A glutamate sits between two glycines in a loop of the excisionase from Hyphomonas sp., with a pair of prolines just beyond it. That loop, a short strand and the neighboring helices make up the site considered here, and the binder is an antibody Fv.

Target sequence, possibly one domain of the protein: MDDVIERLERIERLLAEQAAQPRYLDTRQASELTGIATVTLERWRVDGEGPPYVKLGRLVKYRTTDLHEFMGARLFGST

Starting antibody: VH: QVQLVQSGAEVKKPGASVKVSCKASGYTFTKHNIHWVRQAPGQRLEWMGWINPQNGNTRYSQKFQDRVTITRDTSTTTAYMELSSLRSEDTAVYYCALKPFPLPGNVLAIWGQGTMVTVSS VL: DIVMTQSPDSLAVSLGERATINCKSSQSLHDPDLDFDSLAWYQQKPGQPPNLLIYWASTRASGVPDRFSGSGSGTDFTLTISSLQAEDVAVYYCHQGLGGTSTFGGGTKVEIK

The predicted pose of the binder on its target:
Amino acid sequence: MDDVIERLERIERLLAEQAAQPRYLDTRQASELTGIATVTLERWRVDGEGPPYVKLGRLVKYRTTDLHEFMGARLFGST
Amino acid sequence: QVQLVQSGAEVKKPGASVKVSCKASGYTFTKHNIHWVRQAPGQRLEWMGWINPQNGNTRYSQKFQDRVTITRDTSTTTAYMELSSLRSEDTAVYYCALKPFPLPGNVLAIWGQGTMVTVSS
Amino acid sequence: DIVMTQSPDSLAVSLGERATINCKSSQSLHDPDLDFDSLAWYQQKPGQPPNLLIYWASTRASGVPDRFSGSGSGTDFTLTISSLQAEDVAVYYCHQGLGGTSTFGGGTKVEIK
Repeated sequence: MDDVIERLERIERLLAEQAAQPRYLDTRQASELTGIATVTLERWRVDGEGPPYVKLGRLVKYRTTDLHEFMGARLFGST
Repeated sequence: QVQLVQSGAEVKKPGASVKVSCKASGYTFTKHNIHWVRQAPGQRLEWMGWINPQNGNTRYSQKFQDRVTITRDTSTTTAYMELSSLRSEDTAVYYCALKPFPLPGNVLAIWGQGTMVTVSS
Repeated sequence: DIVMTQSPDSLAVSLGERATINCKSSQSLHDPDLDFDSLAWYQQKPGQPPNLLIYWASTRASGVPDRFSGSGSGTDFTLTISSLQAEDVAVYYCHQGLGGTSTFGGGTKVEIK
């Protein structure tokens, strides 16, 4: 019983480590994740559209969870 | 419950400035842009600009860019719009409105109650 | 800047009849990246803020009755109220949100005949 539980916990930890995406992505990585061109993501930042982003000085980062939510809204917004 | 609650009515003289507040609640403040729109009596709605609360970036209407400043305070979840060098033509109701980040096209889904600003001699 | 022109300026319609409001933009509102038209419709009753009715030309906002519908594409758009109710007396505005700016139409006042 305890051995089975330990195995499950280890598997869950390994899956979380393999499933772990960088929490923050740069514009190129965001483009690769979403399929949206980098120039489009950049234009949207100027236009106040597209996924939310964090500005760290001159660096721009996207939260992976926000990118997923942005993409998911297209799928669920069509009722 | 998502809400935008604005500061109260103001009476100003020409040449003064006004700063209207917009207190947001019921959502993650930094996730959605806040827009400012005004409406003079009997006139159309007139877009003034927006702020990204995450980073403070703004975009202003060309008409207002020399006189408007939009800011936010993330610790109080409040956006502000300041209009300087007031004229009688600036007499209007000023609205803040929420643009939900997943809906492209500057869709203004939630509106504040409006703030009447009267500019008179 | 994109100019938004509404017609008519005012409209009187009998209860239960169809009301039709037109909006034209000076340039296409189509967003080729996401394949939608950046056109919304707002309803404003006296003393109230605007209320979102339609976005992306034809998508009804949550809680908006089925009698409201939007149609059109590119530069020509229509708001239809299929069976006018007393509570539909308001001013209606079209709105473009393309390119990081916004422009509203001049408004159409809808009254009961």

HC and LC mark the heavy and light chains, each numbered sequentially rather than by an antibody scheme. Every structure and binding change below comes from a computer model judging predicted interfaces, and none is measured. The starting antibody, which the model cannot place reliably on the target, is the current lead as we begin.

## Variant 1: HC R59H and LC D31I

HC R59H swaps an arginine in CDR-H2 for histidine, and LC D31I replaces an acid in CDR-L1 with a branched hydrocarbon. Neither original residue has a known partner.

Predicted binding is reduced, so both mutations are dropped. The placement remains uncertain, leaving no contacts to explain why.

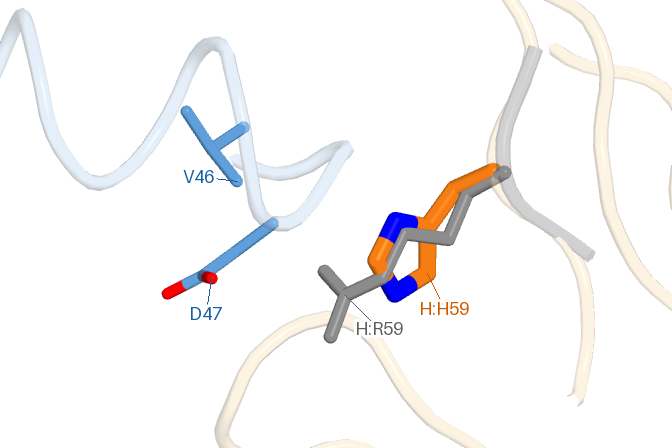
HC R59H beside target V46 and D47, with the old side chain in gray, the new one in orange and target residues in blue. These views use one predicted model apiece and draw its polar contacts as dashes; a bond that most other predictions lack is treated as absent in the text.

## Variant 2: HC N33W

HC N33W puts a large indole in place of a small CDR-H1 amide, whose contacts are unknown at this stage.

The predicted effect is negative, and the asparagine stays. Tryptophan may be too bulky here, but with the complex still unresolved that is a guess.

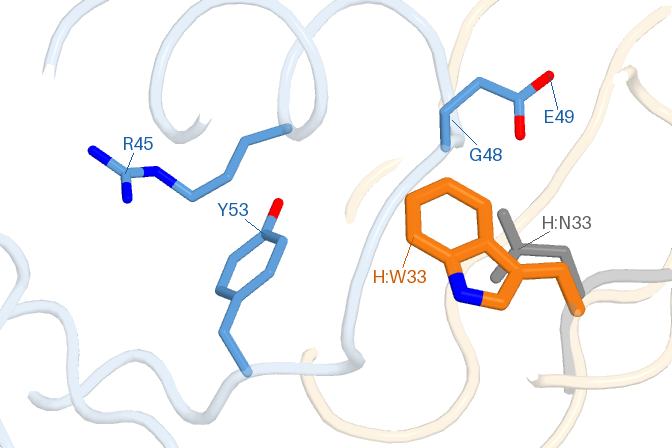
HC N33W with target R45, G48, E49 and Y53.

## Variant 3: LC G99H

LC G99H adds a side chain to a CDR-L3 glycine that has no established contact.

Predicted binding is essentially unchanged. The antibody still finds no dependable orientation, and the histidine is not kept.

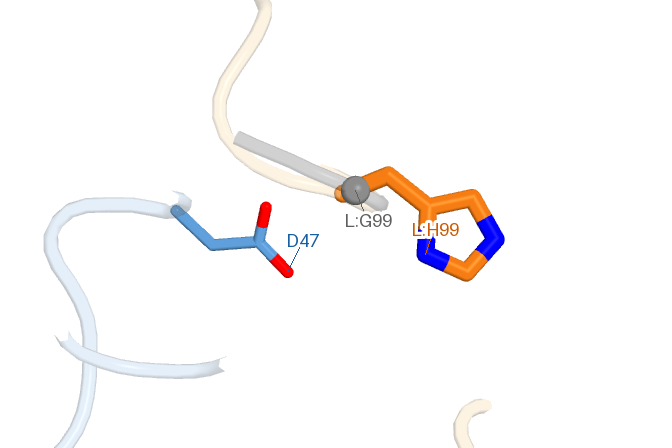
LC G99H near target D47.

## Variant 4: HC Q54F

In CDR-H2, HC Q54F trades a flexible polar side chain, with no assignable partner yet, for an aromatic ring.

This reduces predicted binding, so glutamine remains. The docking is too uncertain to supply a reason.

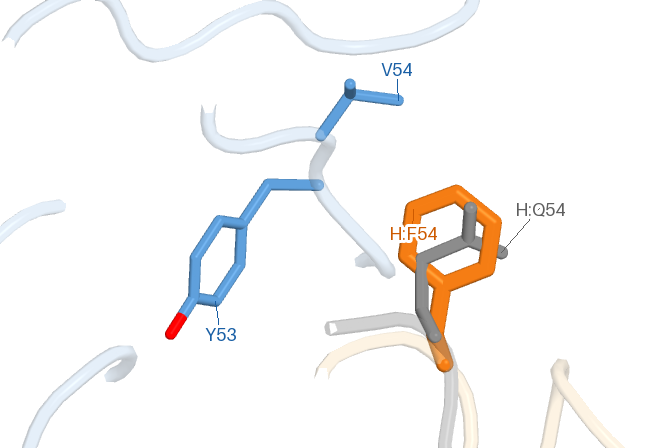
HC Q54F next to target Y53 and V54.

## Variant 5: HC N33S, HC L103M and LC G100I

HC N33S shortens a polar residue in CDR-H1, HC L103M makes a CDR-H3 side chain more flexible, and LC G100I adds bulk to CDR-L3. What the originals touch is unknown.

Together they have a negative predicted effect and are discarded. No reliable complex emerges, and the loss cannot be assigned to any one mutation.

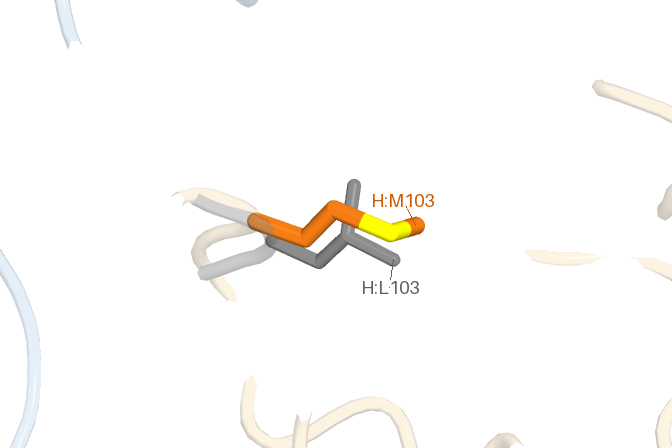
HC L103M, with no target residue close enough to be drawn.

## Variant 6: HC P104G

HC P104G replaces a CDR-H3 proline, again without known contacts, with glycine. The most constrained backbone becomes the most permissive.

Predicted binding is greatly improved, and this variant becomes the current lead. The model now places the antibody with confidence, although HC G104 itself only grazes target E49. Around it, HC K99 forms a salt bridge with that glutamate, and the backbone of HC N106 hydrogen-bonds to it. The benefit is probably indirect: removing the proline may let CDR-H3 curl into a shape that receives the acid.

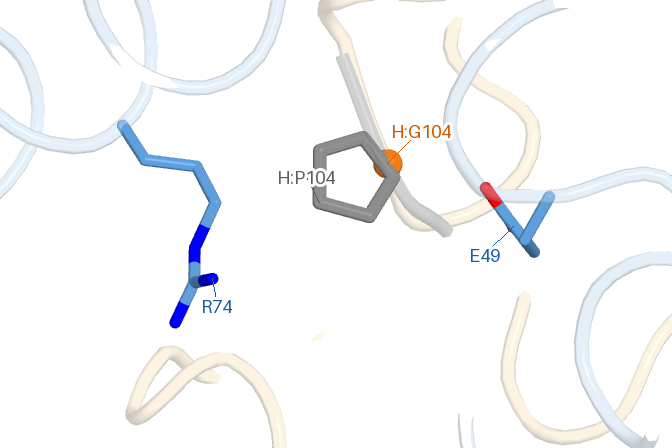
HC P104G with target E49 and R74.

## Variant 7: HC K99R and HC F101L

Both mutations lie in CDR-H3. HC K99R preserves the charge of the lysine paired with target E49. HC F101L shrinks a phenylalanine that rests against target P52, E69 and F70.

Predicted binding falls sharply, and neither is kept. The arginine retains the salt bridge and adds a hydrogen bond to the backbone of target G48, but the leucine reaches only P52. Elsewhere, CDR-H2 gains contacts, while HC K31 slips off target P52 and D66 and HC N33 loses its bond to G48. Lost ring packing is a plausible cause, though this pair alone cannot establish it.

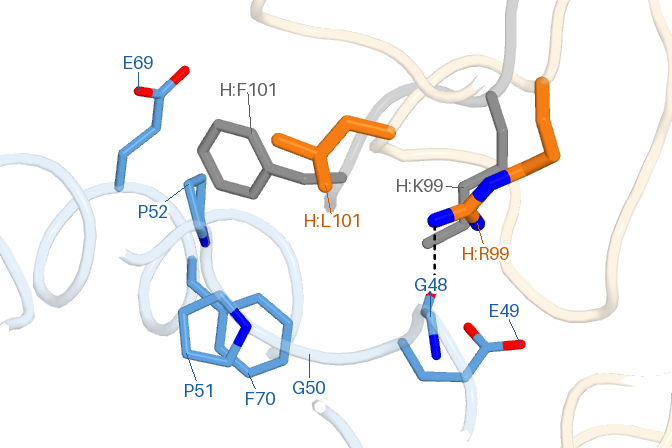
HC F101L and HC K99R with target G48 through P52, E69 and F70.

## Variant 8: HC Q54N and HC F101Y

HC Q54N shortens a glutamine that lies against target V54 and hydrogen-bonds to the backbone of target K55. HC F101Y adds a hydroxyl to the ring contacting target P52, E69 and F70.

The predicted effect is strongly negative, so the current lead stands. The tyrosine keeps P52 and F70 and hydrogen-bonds to E69, which also gains a salt bridge from HC K31. The asparagine bonds to the backbone of target Y53 instead of reaching V54 and K55. The shorter reach, the cost of burying a hydroxyl, or both could outweigh the new polar contacts.

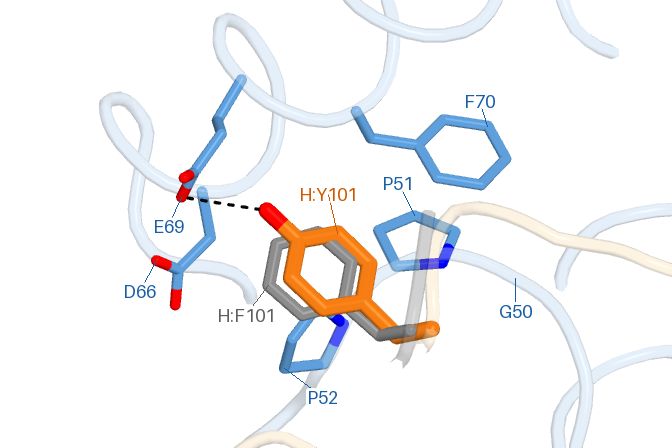
HC F101Y among target G50, P51, P52, D66, E69 and F70.

## Variant 9: HC F101L

Here HC F101L comes alone, removing the ring that spans target P52, E69 and F70.

Predicted binding is greatly reduced, and phenylalanine stays. Leucine again holds only P52. HC P102 settles against F70, but HC K31 loses its packing with target P52 and D66, and HC N52 its bond to target Y53. This mutation is thus enough for a loss like that in variant 7. A broad, flat ring probably bridges the target's loop and helix in a way leucine cannot.

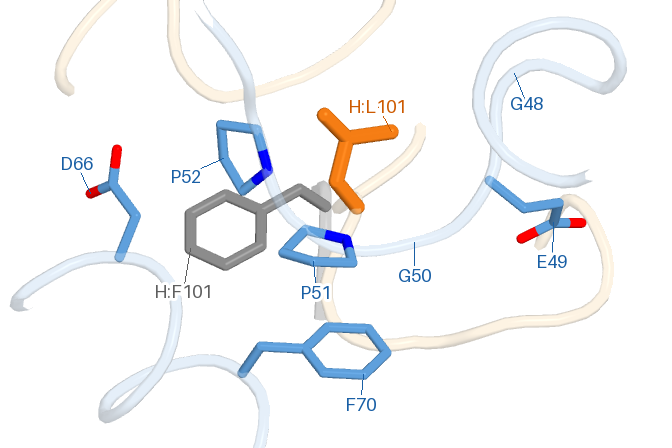
HC F101L with target G48 through P52, D66 and F70.

## Variant 10: HC N52Y and LC D33W

HC N52Y enlarges a CDR-H2 asparagine that hydrogen-bonds to target Y53. LC D33W replaces a CDR-L1 aspartate that touches target T40 and forms a salt bridge with target R43.

Predicted binding holds about level, and the pair is not adopted. The tyrosine leans against Y53 and bonds to its backbone. The tryptophan gives up the salt bridge, but hydrogen-bonds to T40 and nestles against it and target W44. Added packing may roughly repay the lost charge pair.

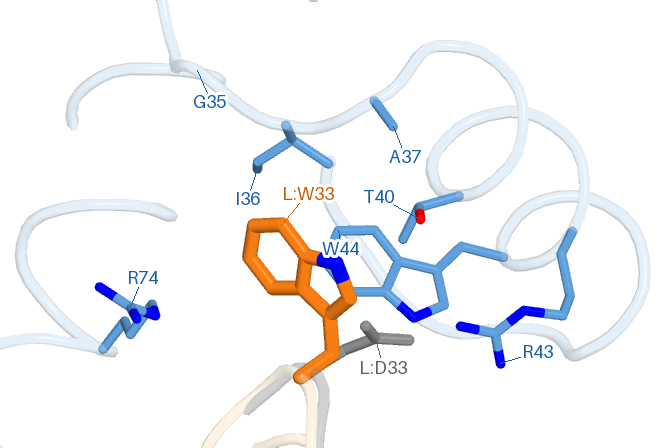
LC D33W, with the old binder laid onto the new pose, near target G35, I36, A37, T40, R43, W44 and R74.

## Variant 11: HC W50Q, HC F101V and HC L103Y

HC W50Q removes a CDR-H2 indole covering target V46, D47 and G48. HC F101V cuts back the residue on target P52, E69 and F70, and HC L103Y enlarges one that only brushes target E49.

The predicted effect is heavily negative, and all are dropped. The model can no longer dock the antibody reliably. Removing two aromatic supports at once is a likely reason, although the individual effects are not separated.

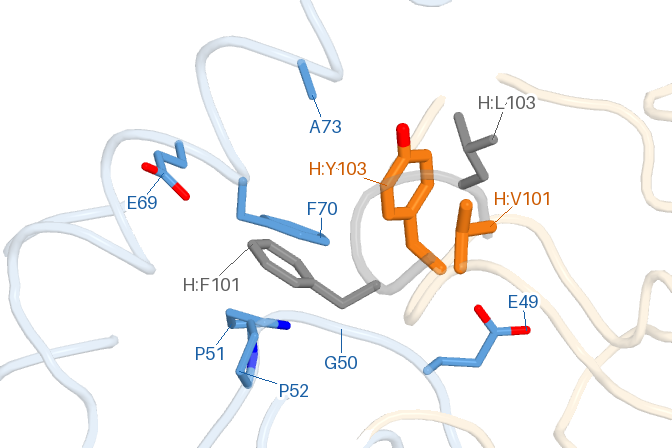
HC F101V and HC L103Y with target E49 through P52, E69, F70 and A73.

## Variant 12: HC N55V and HC N106G

HC N55V makes a CDR-H2 residue nonpolar where it hydrogen-bonds to target Y53. HC N106G strips the side chain from a CDR-H3 residue that binds target E49 through its backbone.

Predicted binding is improved, making this the current lead. The valine fits against target Y53 and K55, and the glycine preserves the backbone bond. HC N52 loses its bond to Y53, and HC K31 its packing with target P52 and D66. Valine may suit the tyrosine ring and the lysine's hydrocarbon stem, while glycine may ease the turn around E49. Either could account for the gain.

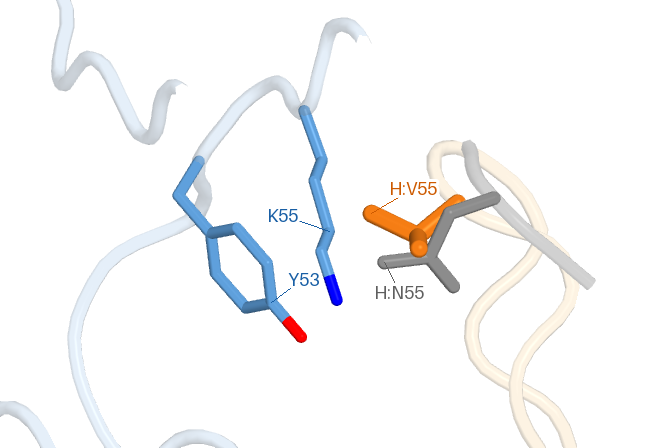
HC N55V beside target Y53 and K55.

## Variant 13: LC F36I

LC F36I replaces a CDR-L1 phenylalanine that has no persistent contact with the target.

The predicted effect is neutral, and the current lead is retained. Isoleucine also stays out of the interface, which fits the result. New contacts from HC N57 to target Y53 and from LC D33 to target W44 bring no evident benefit.

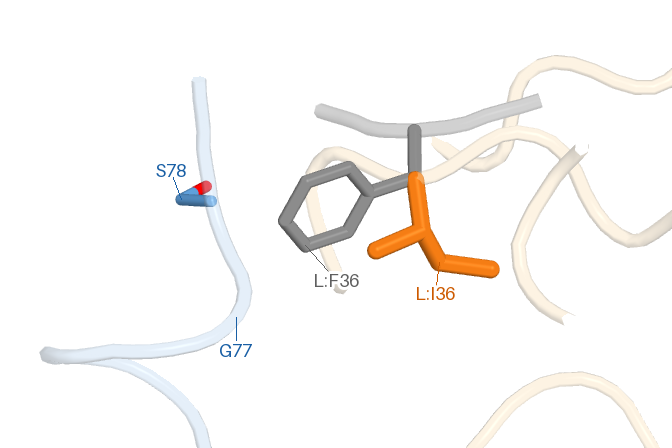
LC F36I with target G77 and S78.

## Variant 14: HC P102T, LC F36I and LC T101L

HC P102T replaces a CDR-H3 proline that skims target F70, A73 and R74. LC F36I returns, joined by LC T101L in CDR-L3, and neither original LC residue engages the target consistently.

The predicted effect is positive, and all three enter the current lead. The threonine sits against target A73, while the new LC side chains remain without lasting contacts. LC D33 gains packing with target W44 and a backbone hydrogen bond to R74, but loses its hydrogen bond to target T40, and LC L34 leaves R74. Since LC F36I was neutral alone, a better seated CDR-H3 is a reasonable explanation, though an indirect LC contribution remains possible.

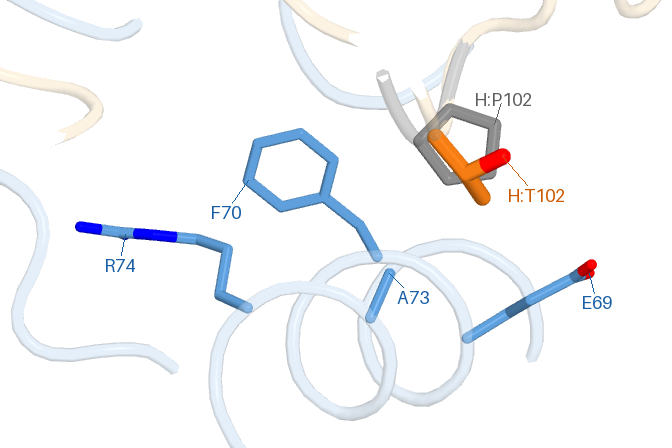
HC P102T with target E69, F70, A73 and R74.

## Variant 15: HC K31Q, HC W50K and LC G100K

HC K31Q neutralizes a CDR-H1 lysine paired with target D66. HC W50K replaces the indole over target V46, D47 and G48, and LC G100K extends a glycine that lightly touches D47.

Predicted binding is much reduced, so none is retained. The glutamine hydrogen-bonds to D66 and touches target P52. HC K50 bonds to the backbone of D47, LC K100 lies along V46 and D47, and HC R59 trades its salt bridge with D47 for a bond to the V46 backbone. These contacts apparently cannot replace the indole and the lost charge pairs.

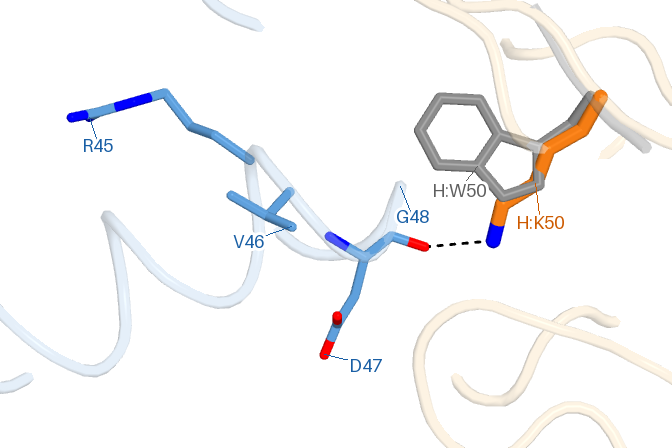
HC W50K with target R45, V46, D47 and G48.

## What the target wants

The best design is variant 14, whose predicted binding is far better than the start's and whose modelled interface is confident. It carries HC N55V, P102T, P104G and N106G, with LC F36I and T101L.

Final antibody: VH: QVQLVQSGAEVKKPGASVKVSCKASGYTFTKHNIHWVRQAPGQRLEWMGWINPQVGNTRYSQKFQDRVTITRDTSTTTAYMELSSLRSEDTAVYYCALKPFTLGGGVLAIWGQGTMVTVSS VL: DIVMTQSPDSLAVSLGERATINCKSSQSLHDPDLDIDSLAWYQQKPGQPPNLLIYWASTRASGVPDRFSGSGSGTDFTLTISSLQAEDVAVYYCHQGLGGLSTFGGGTKVEIK

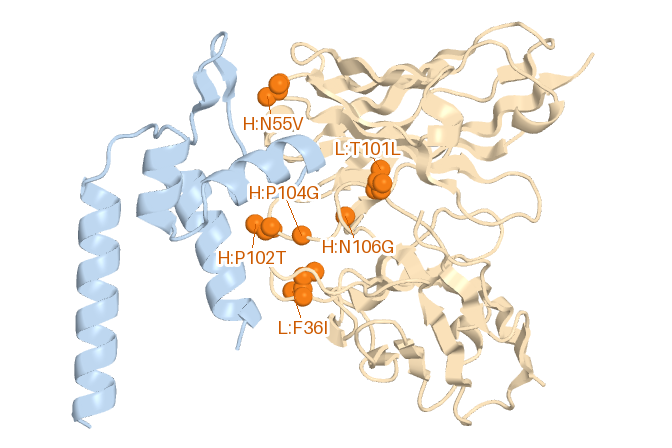
The final complex, with the target in pale blue, the binder in pale orange and side chains that differ from the start as orange spheres.

The predictions favor a pliable CDR-H3 around target E49, with HC K99 supplying a positive charge and HC G105 and G106 offering backbone hydrogen bonds. Glycine in place of proline at HC 104 is the clearest single gain.

They also favor aromatic surfaces on either side: phenylalanine at HC 101 for target P52, E69 and F70, and tryptophan at HC 50 for target V46 through G48. The first is tested in isolation, the second only in combinations. Compact side chains, HC V55 and T102, suit target Y53, K55 and A73, while HC Q54 reaches target V54 and HC N33 bonds to the G48 backbone.

Complementary charges complete the modelled interface, with HC K31 at target D66, HC R59 at target D47 and LC D33 at target R43, although the last looks replaceable. LC D33 and L34 also cover target W44. The predictions argue against restoring proline at HC 104, shrinking the aromatic anchors, or counting on extra hydrogen bonds to make up for lost packing.